The target was glutathione peroxidase from Janthinobacterium, possibly a single domain of it: MTPMNDTTTLPPLPDRLSIDPSSLYHVAAVFENDVGIRFNDKERLDVEEYCISERWIKVASTKSLDRRGRPLQIKLKGKVEAFYR

The starting binder was a nanobody, numbered here sequentially along its chain: DVQLVESGGGLVQPGGSLRLSCAASGFTSSIILMGWFRQAPGKEREFIGAIRIGFGAIYYAISERGRFTISRDNSKNTLYLQMNSLRPEDTAVYYCAASTEYIPDLGIASNYSYWGQGTLVTVSS

In silico complex, binder last:
Amino acid sequence: MTPMNDTTTLPPLPDRLSIDPSSLYHVAAVFENDVGIRFNDKERLDVEEYCISERWIKVASTKSLDRRGRPLQIKLKGKVEAFYR
Amino acid sequence: DVQLVESGGGLVQPGGSLRLSCAASGFTSSIILMGWFRQAPGKEREFIGAIRIGFGAIYYAISERGRFTISRDNSKNTLYLQMNSLRPEDTAVYYCAASTEYIPDLGIASNYSYWGQGTLVTVSS
């Protein structure tokens, strides 16, 4: 019999998570696993940061560049669901 | 530190298939990007594709024509490159690369900090 909280290798998926290791919202242990994001009920693979409670994802835009010519991050508002595959 | 070791290269006839493996060791929990490059004799390293760890995004070079598939086994820290319908022009040394830092442009080899030794693939009759 396995105690529920003592044996999991899957940390809880946080409300907010970033792929950028320099972000305060980066959690390395979560990214040891295959994490998926659904936005408005459809999976998106281009997500760089999400927040479930604030209902947004950040994606990099190839259509919009900052003043240095780098892709801007665009925040899209909508329903966010995070899950382990 | 992160260490990468490729395997699975060899001699194959045109039309054949190979699966390359890249085993990661060391501080593998810090890896956020893994990819494949190749270098034919006398040419620059060419981006094949990469996976962003965590959210599962797989990106292929624009020139990729659907013969190659990238996948990953999280439990073994292993990246794979499945190559089908091989042609003589696919002959190259194939390299695995990784980064522990965010890289916006996945196709630039100089942005990757960790490299394997390469595995030779020869496609010939």

The structures and effects you will hear about came from a structural model, so they are likely but unverified predictions.

We begin with R52Y/G54R, in the binder's CDR2 loop. Arg52 grazed the target's Ile19 and Glu48, while Gly54 made a backbone-to-backbone hydrogen bond with target Val35. The variant's predicted affinity sank below that of the starting design, which remained the best design so far. No reliable bound arrangement emerged. Backbones must come close to share a hydrogen bond, so an arginine at 54 may have been too bulky, though either edit could have been responsible.

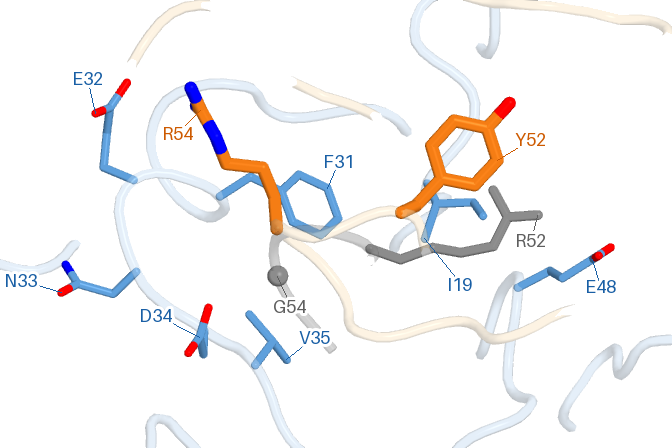
G54R and R52Y near target Ile19, Phe31, Val35 and Glu48, with old side chains in gray, new ones in orange and target residues in blue. The close-ups each come from a single predicted structure, whose polar contacts are dashed; the discussion ignores those that don't recur across predictions.

Next came D105P, in CDR3, where the binder's Asp105 had no lasting contact with the target. Here the modelled binding was on par with the best design so far, and the edit was not kept. The proline brushed target Gly69, and binder Tyr102 lost its contact with target Ile19. Apparently this design had little need for the aspartate.

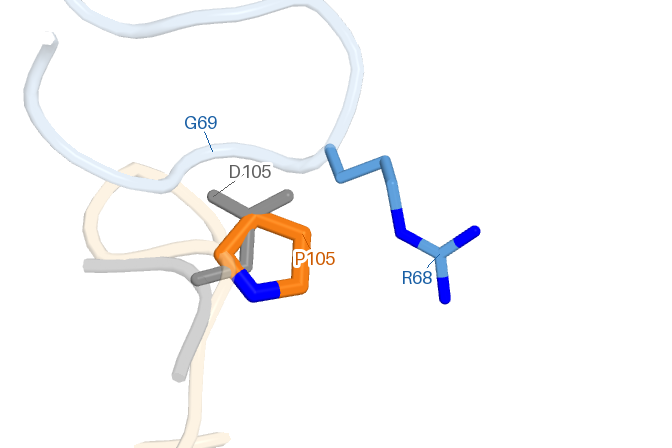
D105P near target Arg68 and Gly69, with the old binder laid onto the new pose.

S29D/I32P/R52L changed both CDR1 and CDR2. Binder Ser29 had no regular partner, Ile32 rested against target Pro21, and Arg52 lightly touched target Ile19 and Glu48. The predicted effect was weaker binding, and the variant was dropped. It could not be placed with confidence, so contacts offered no explanation, although a proline might have distorted CDR1.

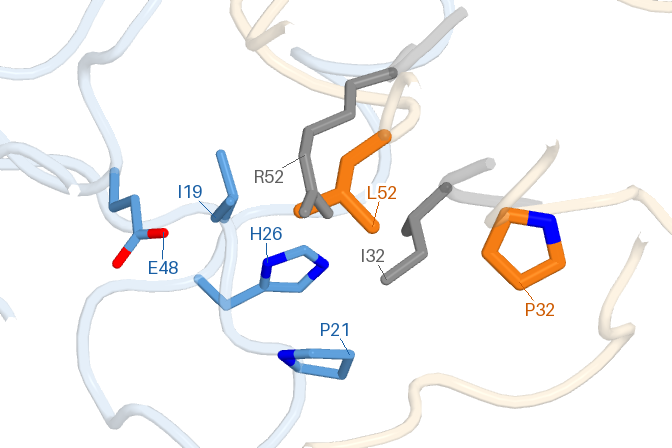
R52L and I32P with target Ile19, Pro21, His26 and Glu48.

Now consider G54A/A57T/Y102G. Binder Gly54 bonded to the backbone of target Val35, Ala57 grazed target Leu45, and Tyr102, in CDR3, lay across target Ile19, Asp20 and Pro21. After these edits, the binder was expected to hold on more loosely than the best design so far. Its position became uncertain. Losing the tyrosine ring or crowding position 54 could each have done that, and the threonine's part could not be separated.

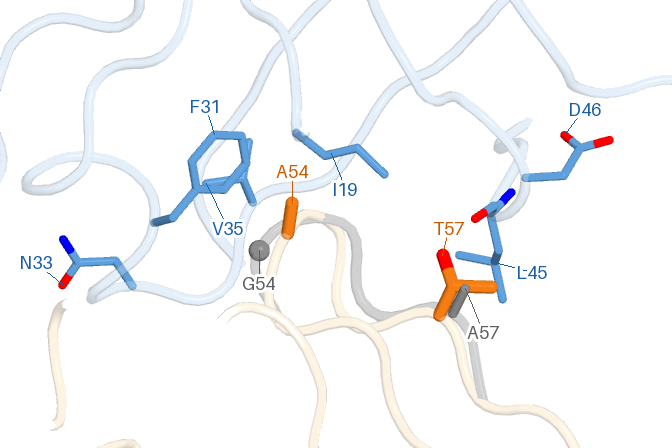
A57T and G54A near target Phe31, Val35, Leu45 and Asp46, with the variant laid onto the earlier design's pose.

I53M/G54F/F55V rewrote a stretch of CDR2. Binder Ile53 made no consistent contact, and Gly54 had its backbone bond. Phe55 sat in a largely hydrophobic pocket formed by the target's Leu17, Ile19, Phe31, Val35, Ile37, Val47, Glu48 and Tyr50. In the comparison of predicted binding, the advantage went to the best design so far. The variant gave no convincing complex. Valine was probably too short to fill the pocket, and a ring placed one position earlier apparently could not compensate.

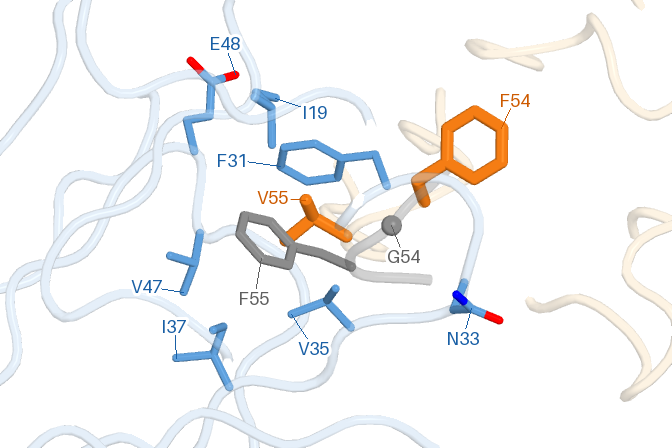
F55V and G54F among target Ile19, Phe31, Val35, Ile37 and Val47.

G56E/Y102S replaced binder Gly56, which skimmed target Leu45, and Tyr102, which covered target Ile19 through Pro21. This variant's computed affinity fell below that of the best design so far. It had no dependable placement. Serine keeps a hydroxyl but lacks tyrosine's broad ring, so lost packing was a plausible cause, as was a new charge beside a leucine.

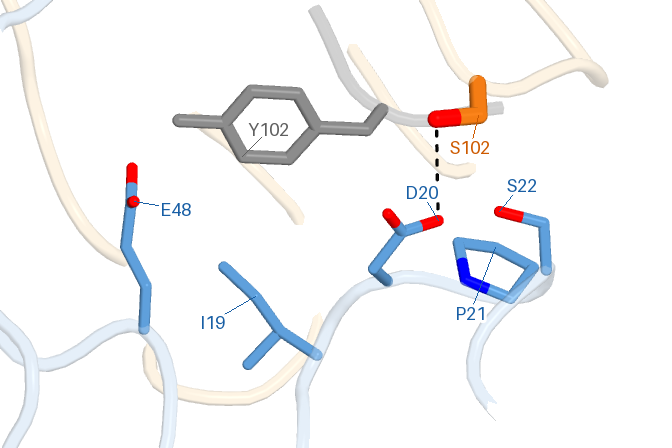
Y102S beside target Ile19, Asp20, Pro21 and Ser22.

I53M/G54F/F55E again changed the binder's unengaged Ile53, backbone-bonded Gly54 and pocket-filling Phe55. For this variant, binding was predicted to be weaker than for the best design so far. No clear binding mode appeared. Burying a carboxylate among hydrophobic side chains is costly and may have contributed, but the ring at 54 was also a suspect.

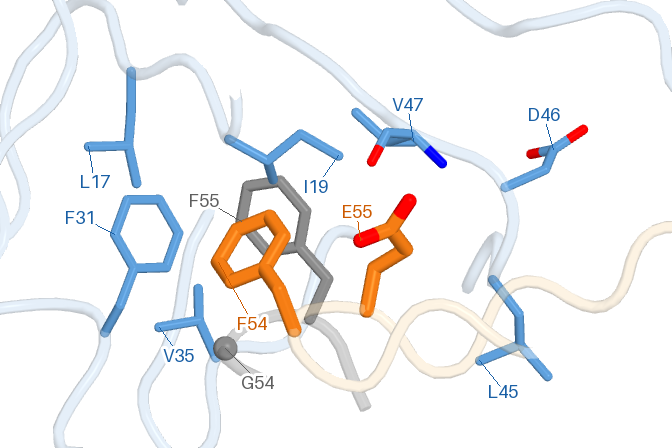
F55E and G54F among target Leu17, Ile19, Phe31, Val35 and Val47.

In A57V/I58P/P104D, only binder Ala57 had been touching the target, lightly, at Leu45. Ile58 in CDR2 and Pro104 in CDR3 had no stable partners. The expected effect was that binding weakened. The variant's place on the target was unresolved. Proline restricts the backbone and has no amide hydrogen to donate, which might have suited position 58 poorly.

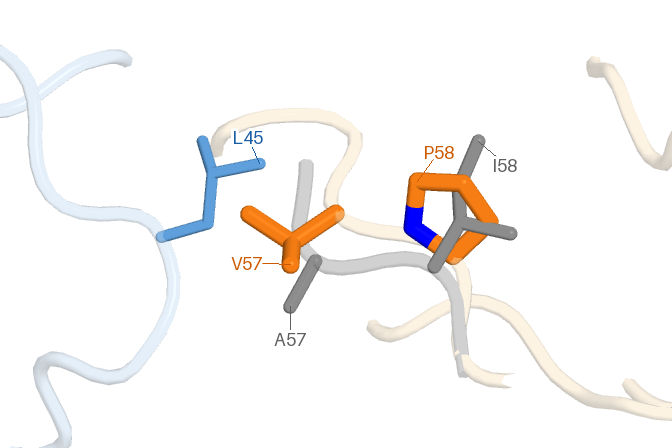
A57V and I58P beside target Leu45, with the variant laid onto the earlier design's pose.

I32K/I58P paired that same proline with a lysine in place of binder Ile32, which leaned on target Pro21. With these edits, the modelled grip was looser than that of the best design so far, still the starting nanobody. Once more there was no trustworthy complex. The shared proline invited suspicion, but it was never tested alone.

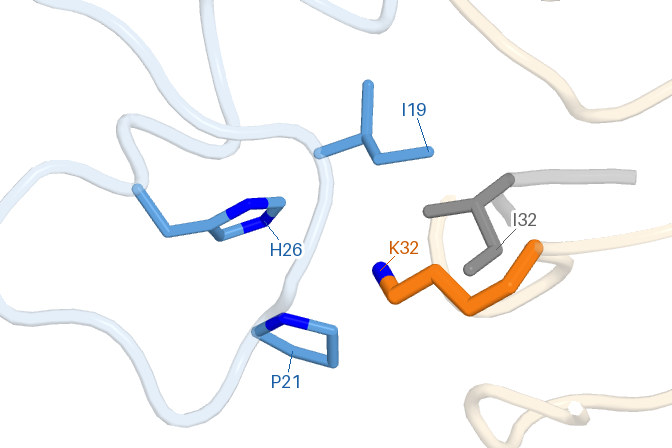
I32K near target Ile19, Pro21 and His26.

I58L/P104Y changed binder Ile58 and Pro104, neither of which held a persistent contact. Against the best design so far, the advantage in predicted binding went to the variant, and both edits were carried forward. Leu58 packed against target Leu45 and made a backbone-to-backbone hydrogen bond with it. Tyr104 lay against target Asp20 and hydrogen-bonded to it. Elsewhere, binder Arg72 gained a salt bridge to target Asp34, which binder Lys76 also touched.

Leucine branches farther from the backbone than isoleucine, which may have let the chains pair, while tyrosine offered reach and a hydroxyl suited to a carboxylate. Either edit, or both, could have supplied the gain.

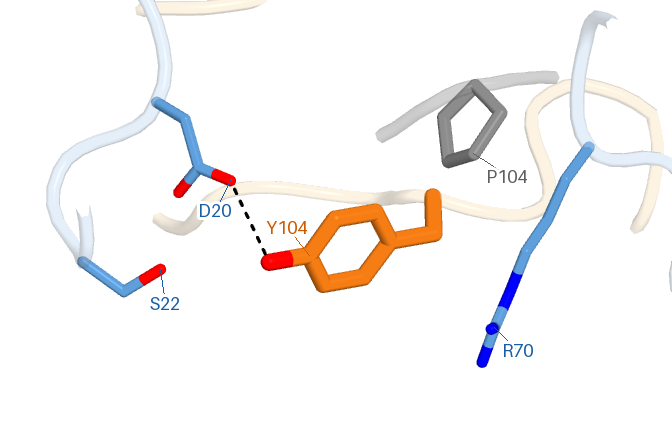
P104Y with target Asp20, Ser22 and Arg70.

On this background came R52K/G54L. Binder Arg52 now formed a salt bridge with target Glu48, and Gly54 still bonded to target Val35. The variant's predicted affinity dropped far below that of the best design so far. It found no well-defined position. Since lysine preserved the charge, crowding by the leucine seemed the likelier cause, although lysine cannot reproduce arginine's hydrogen-bonding geometry.

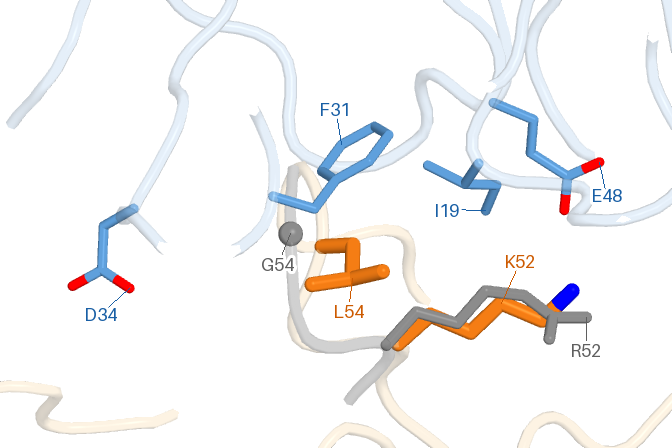
G54L and R52K near target Ile19, Phe31, Asp34 and Glu48.

I108S altered a CDR3 residue of the binder that only just reached target Arg68. In this case the computed binding was level with the best design so far, and the isoleucine stayed. Serine made no lasting contact, and a salt bridge between binder Asp105 and target Arg70 disappeared. That suggested neither contact contributed much, as is common for charge pairs exposed to water.

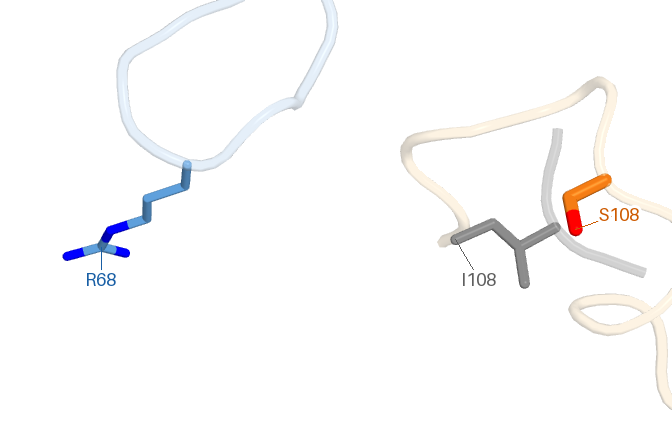
I108S beside target Arg68.

R52G/Y59D concerned two CDR2 partners of target Glu48. Binder Arg52 made the salt bridge, while Tyr59 hydrogen-bonded to the glutamate and rested on target Ala60 and Pro71. The predicted effect was much weaker binding, so the edits were discarded. No credible bound structure remained. Removing both partners and bringing a negative charge near the glutamate may have turned attraction into repulsion.

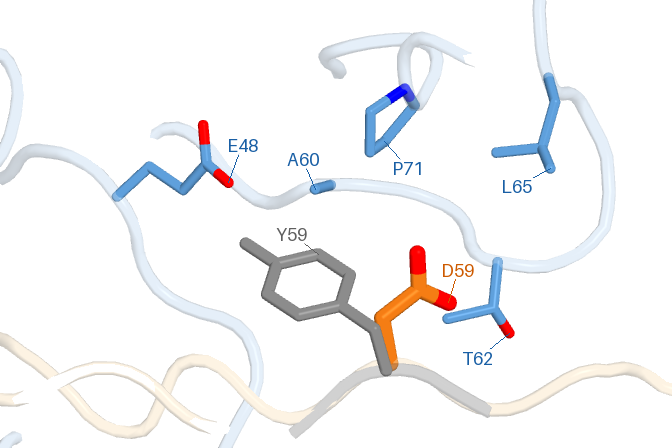
Y59D near target Glu48, Ala60 and Pro71, with the variant laid onto the earlier design's pose.

I32T took us back to CDR1, where binder Ile32 no longer made regular contact with the target. After this edit, the binder was predicted to hold on far more tightly than the best design so far, and the threonine was kept. It made no regular contact either, so the contacts did not explain the gain. A smaller, more polar side chain may have helped the loop settle, but that is conjecture.

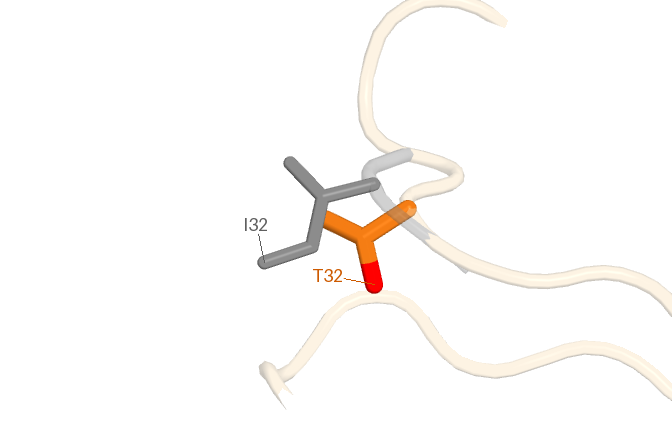
I32T, with no target residue close enough to be drawn.

S30R/A57T/A109P put an edit in each CDR. Binder Ala57 by now sat against target Asp46, whereas Ser30 and Ala109 had no settled partners. Compared with the best design so far, the variant had the advantage in modelled binding and took its place. Thr57 retained the Asp46 contact and added a hydrogen bond to the backbone of target Val47, while binder Arg30 and Pro109 stayed unengaged. The threonine's hydroxyl offered the most visible explanation, but the proline might also have stiffened CDR3, and no edit was isolated.

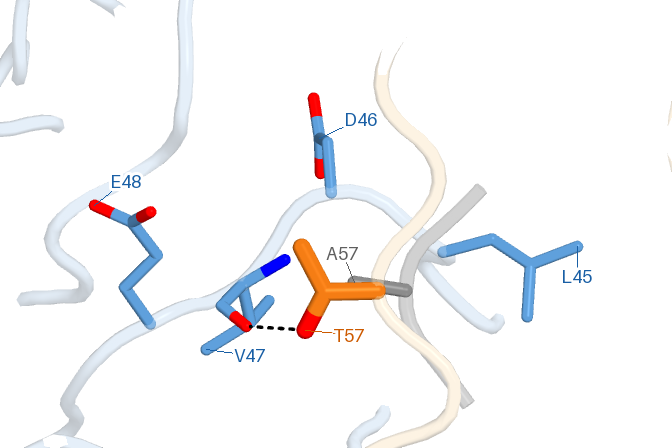
A57T with target Leu45, Asp46, Val47 and Glu48.

Then came R52W/G56Y/L58F. Binder Arg52 now lay against target Ile19, Gly56 brushed target Leu45, and Leu58 both packed and backbone-bonded with that leucine. The variant's expected affinity sank far below that of the best design so far. It could not be seated reliably, perhaps because three added aromatic rings overcrowded a closely fitting loop.

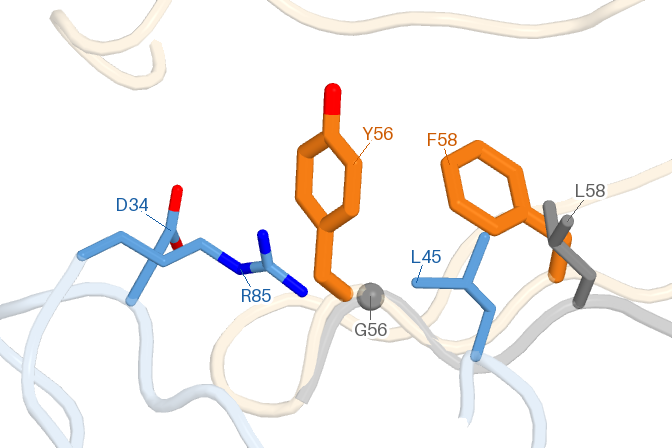
G56Y and L58F near target Asp34, Leu45 and Arg85.

G54Q/F55I/L106W changed the binder's backbone-bonded Gly54, its pocket residue Phe55, and Leu106 in CDR3, which touched target Pro71. This variant's binding was computed to be far weaker than that of the best design so far. The binder shifted on the target. Gln54 met target Phe31, Ile55 reached only target Ile19, Phe31 and Val35, and Trp106 lay on target Thr62 and Pro71. Binder Tyr59 lost target Pro71, and binder Asp105 lost its bridge to target Arg70. An underfilled pocket and the missing backbone bond probably outweighed the tryptophan's extra surface.

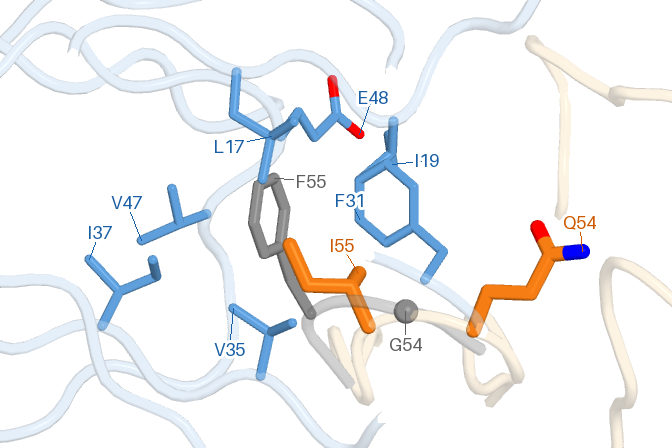
F55I and G54Q among target Leu17, Ile19, Phe31, Val35, Ile37 and Val47.

G54L changed only the binder glycine that paired with the backbone of target Val35. The predicted effect was that binding became much weaker, and the glycine stayed. Leucine packed against target Ile19 and Phe31, but the backbone bond was gone. So an edit here was enough by itself, probably because the side chain held the backbones apart. That reading fitted every variant that replaced this glycine.

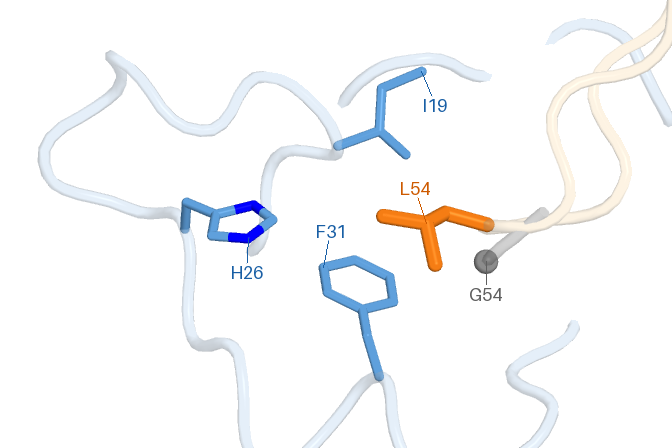
G54L near target Ile19, His26 and Phe31.

The best design overall carried S30R/I32T/A57T/I58L/P104Y/A109P. Its interface was modelled with confidence, and it was predicted to bind far better than the starting nanobody.

Its sequence was: DVQLVESGGGLVQPGGSLRLSCAASGFTSRITLMGWFRQAPGKEREFIGAIRIGFGTLYYAISERGRFTISRDNSKNTLYLQMNSLRPEDTAVYYCAASTEYIYDLGIPSNYSYWGQGTLVTVSS

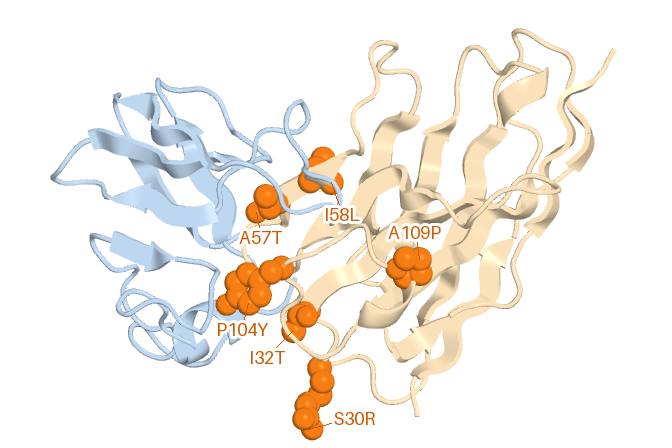
The whole final complex, with the target in pale blue, the binder in pale orange and side chains that differ from the start as orange spheres.

So what did this target want from a binder? The predictions favored a close-fitting CDR2, with glycine at 54 against the backbone of target Val35 and phenylalanine at 55 in the hydrophobic pocket. Further along, they favored a small hydroxyl side chain at 57 for the backbone of target Val47, leucine at 58 along target Leu45, and tyrosine at 59 for target Glu48, with binder Arg52 retained near target Ile19.

In CDR3, the favored design placed tyrosines at 102 and 104 over the target's loop from Ile19 to Ser22, and Leu106 on target Pro71. The binder's framework added Phe47 against target Leu65 and Ile62 against target Lys63, although neither was varied. Threonine was strongly preferred to isoleucine at binder position 32, even without a direct contact.

The clearest thing to avoid was a side chain at binder position 54. With less certainty, because the edits came in groups, the predictions also disfavored shrinking Phe55 or Tyr102, replacing Arg52, putting an acid at 55 or 59, placing proline at 58, and crowding CDR2 with extra rings.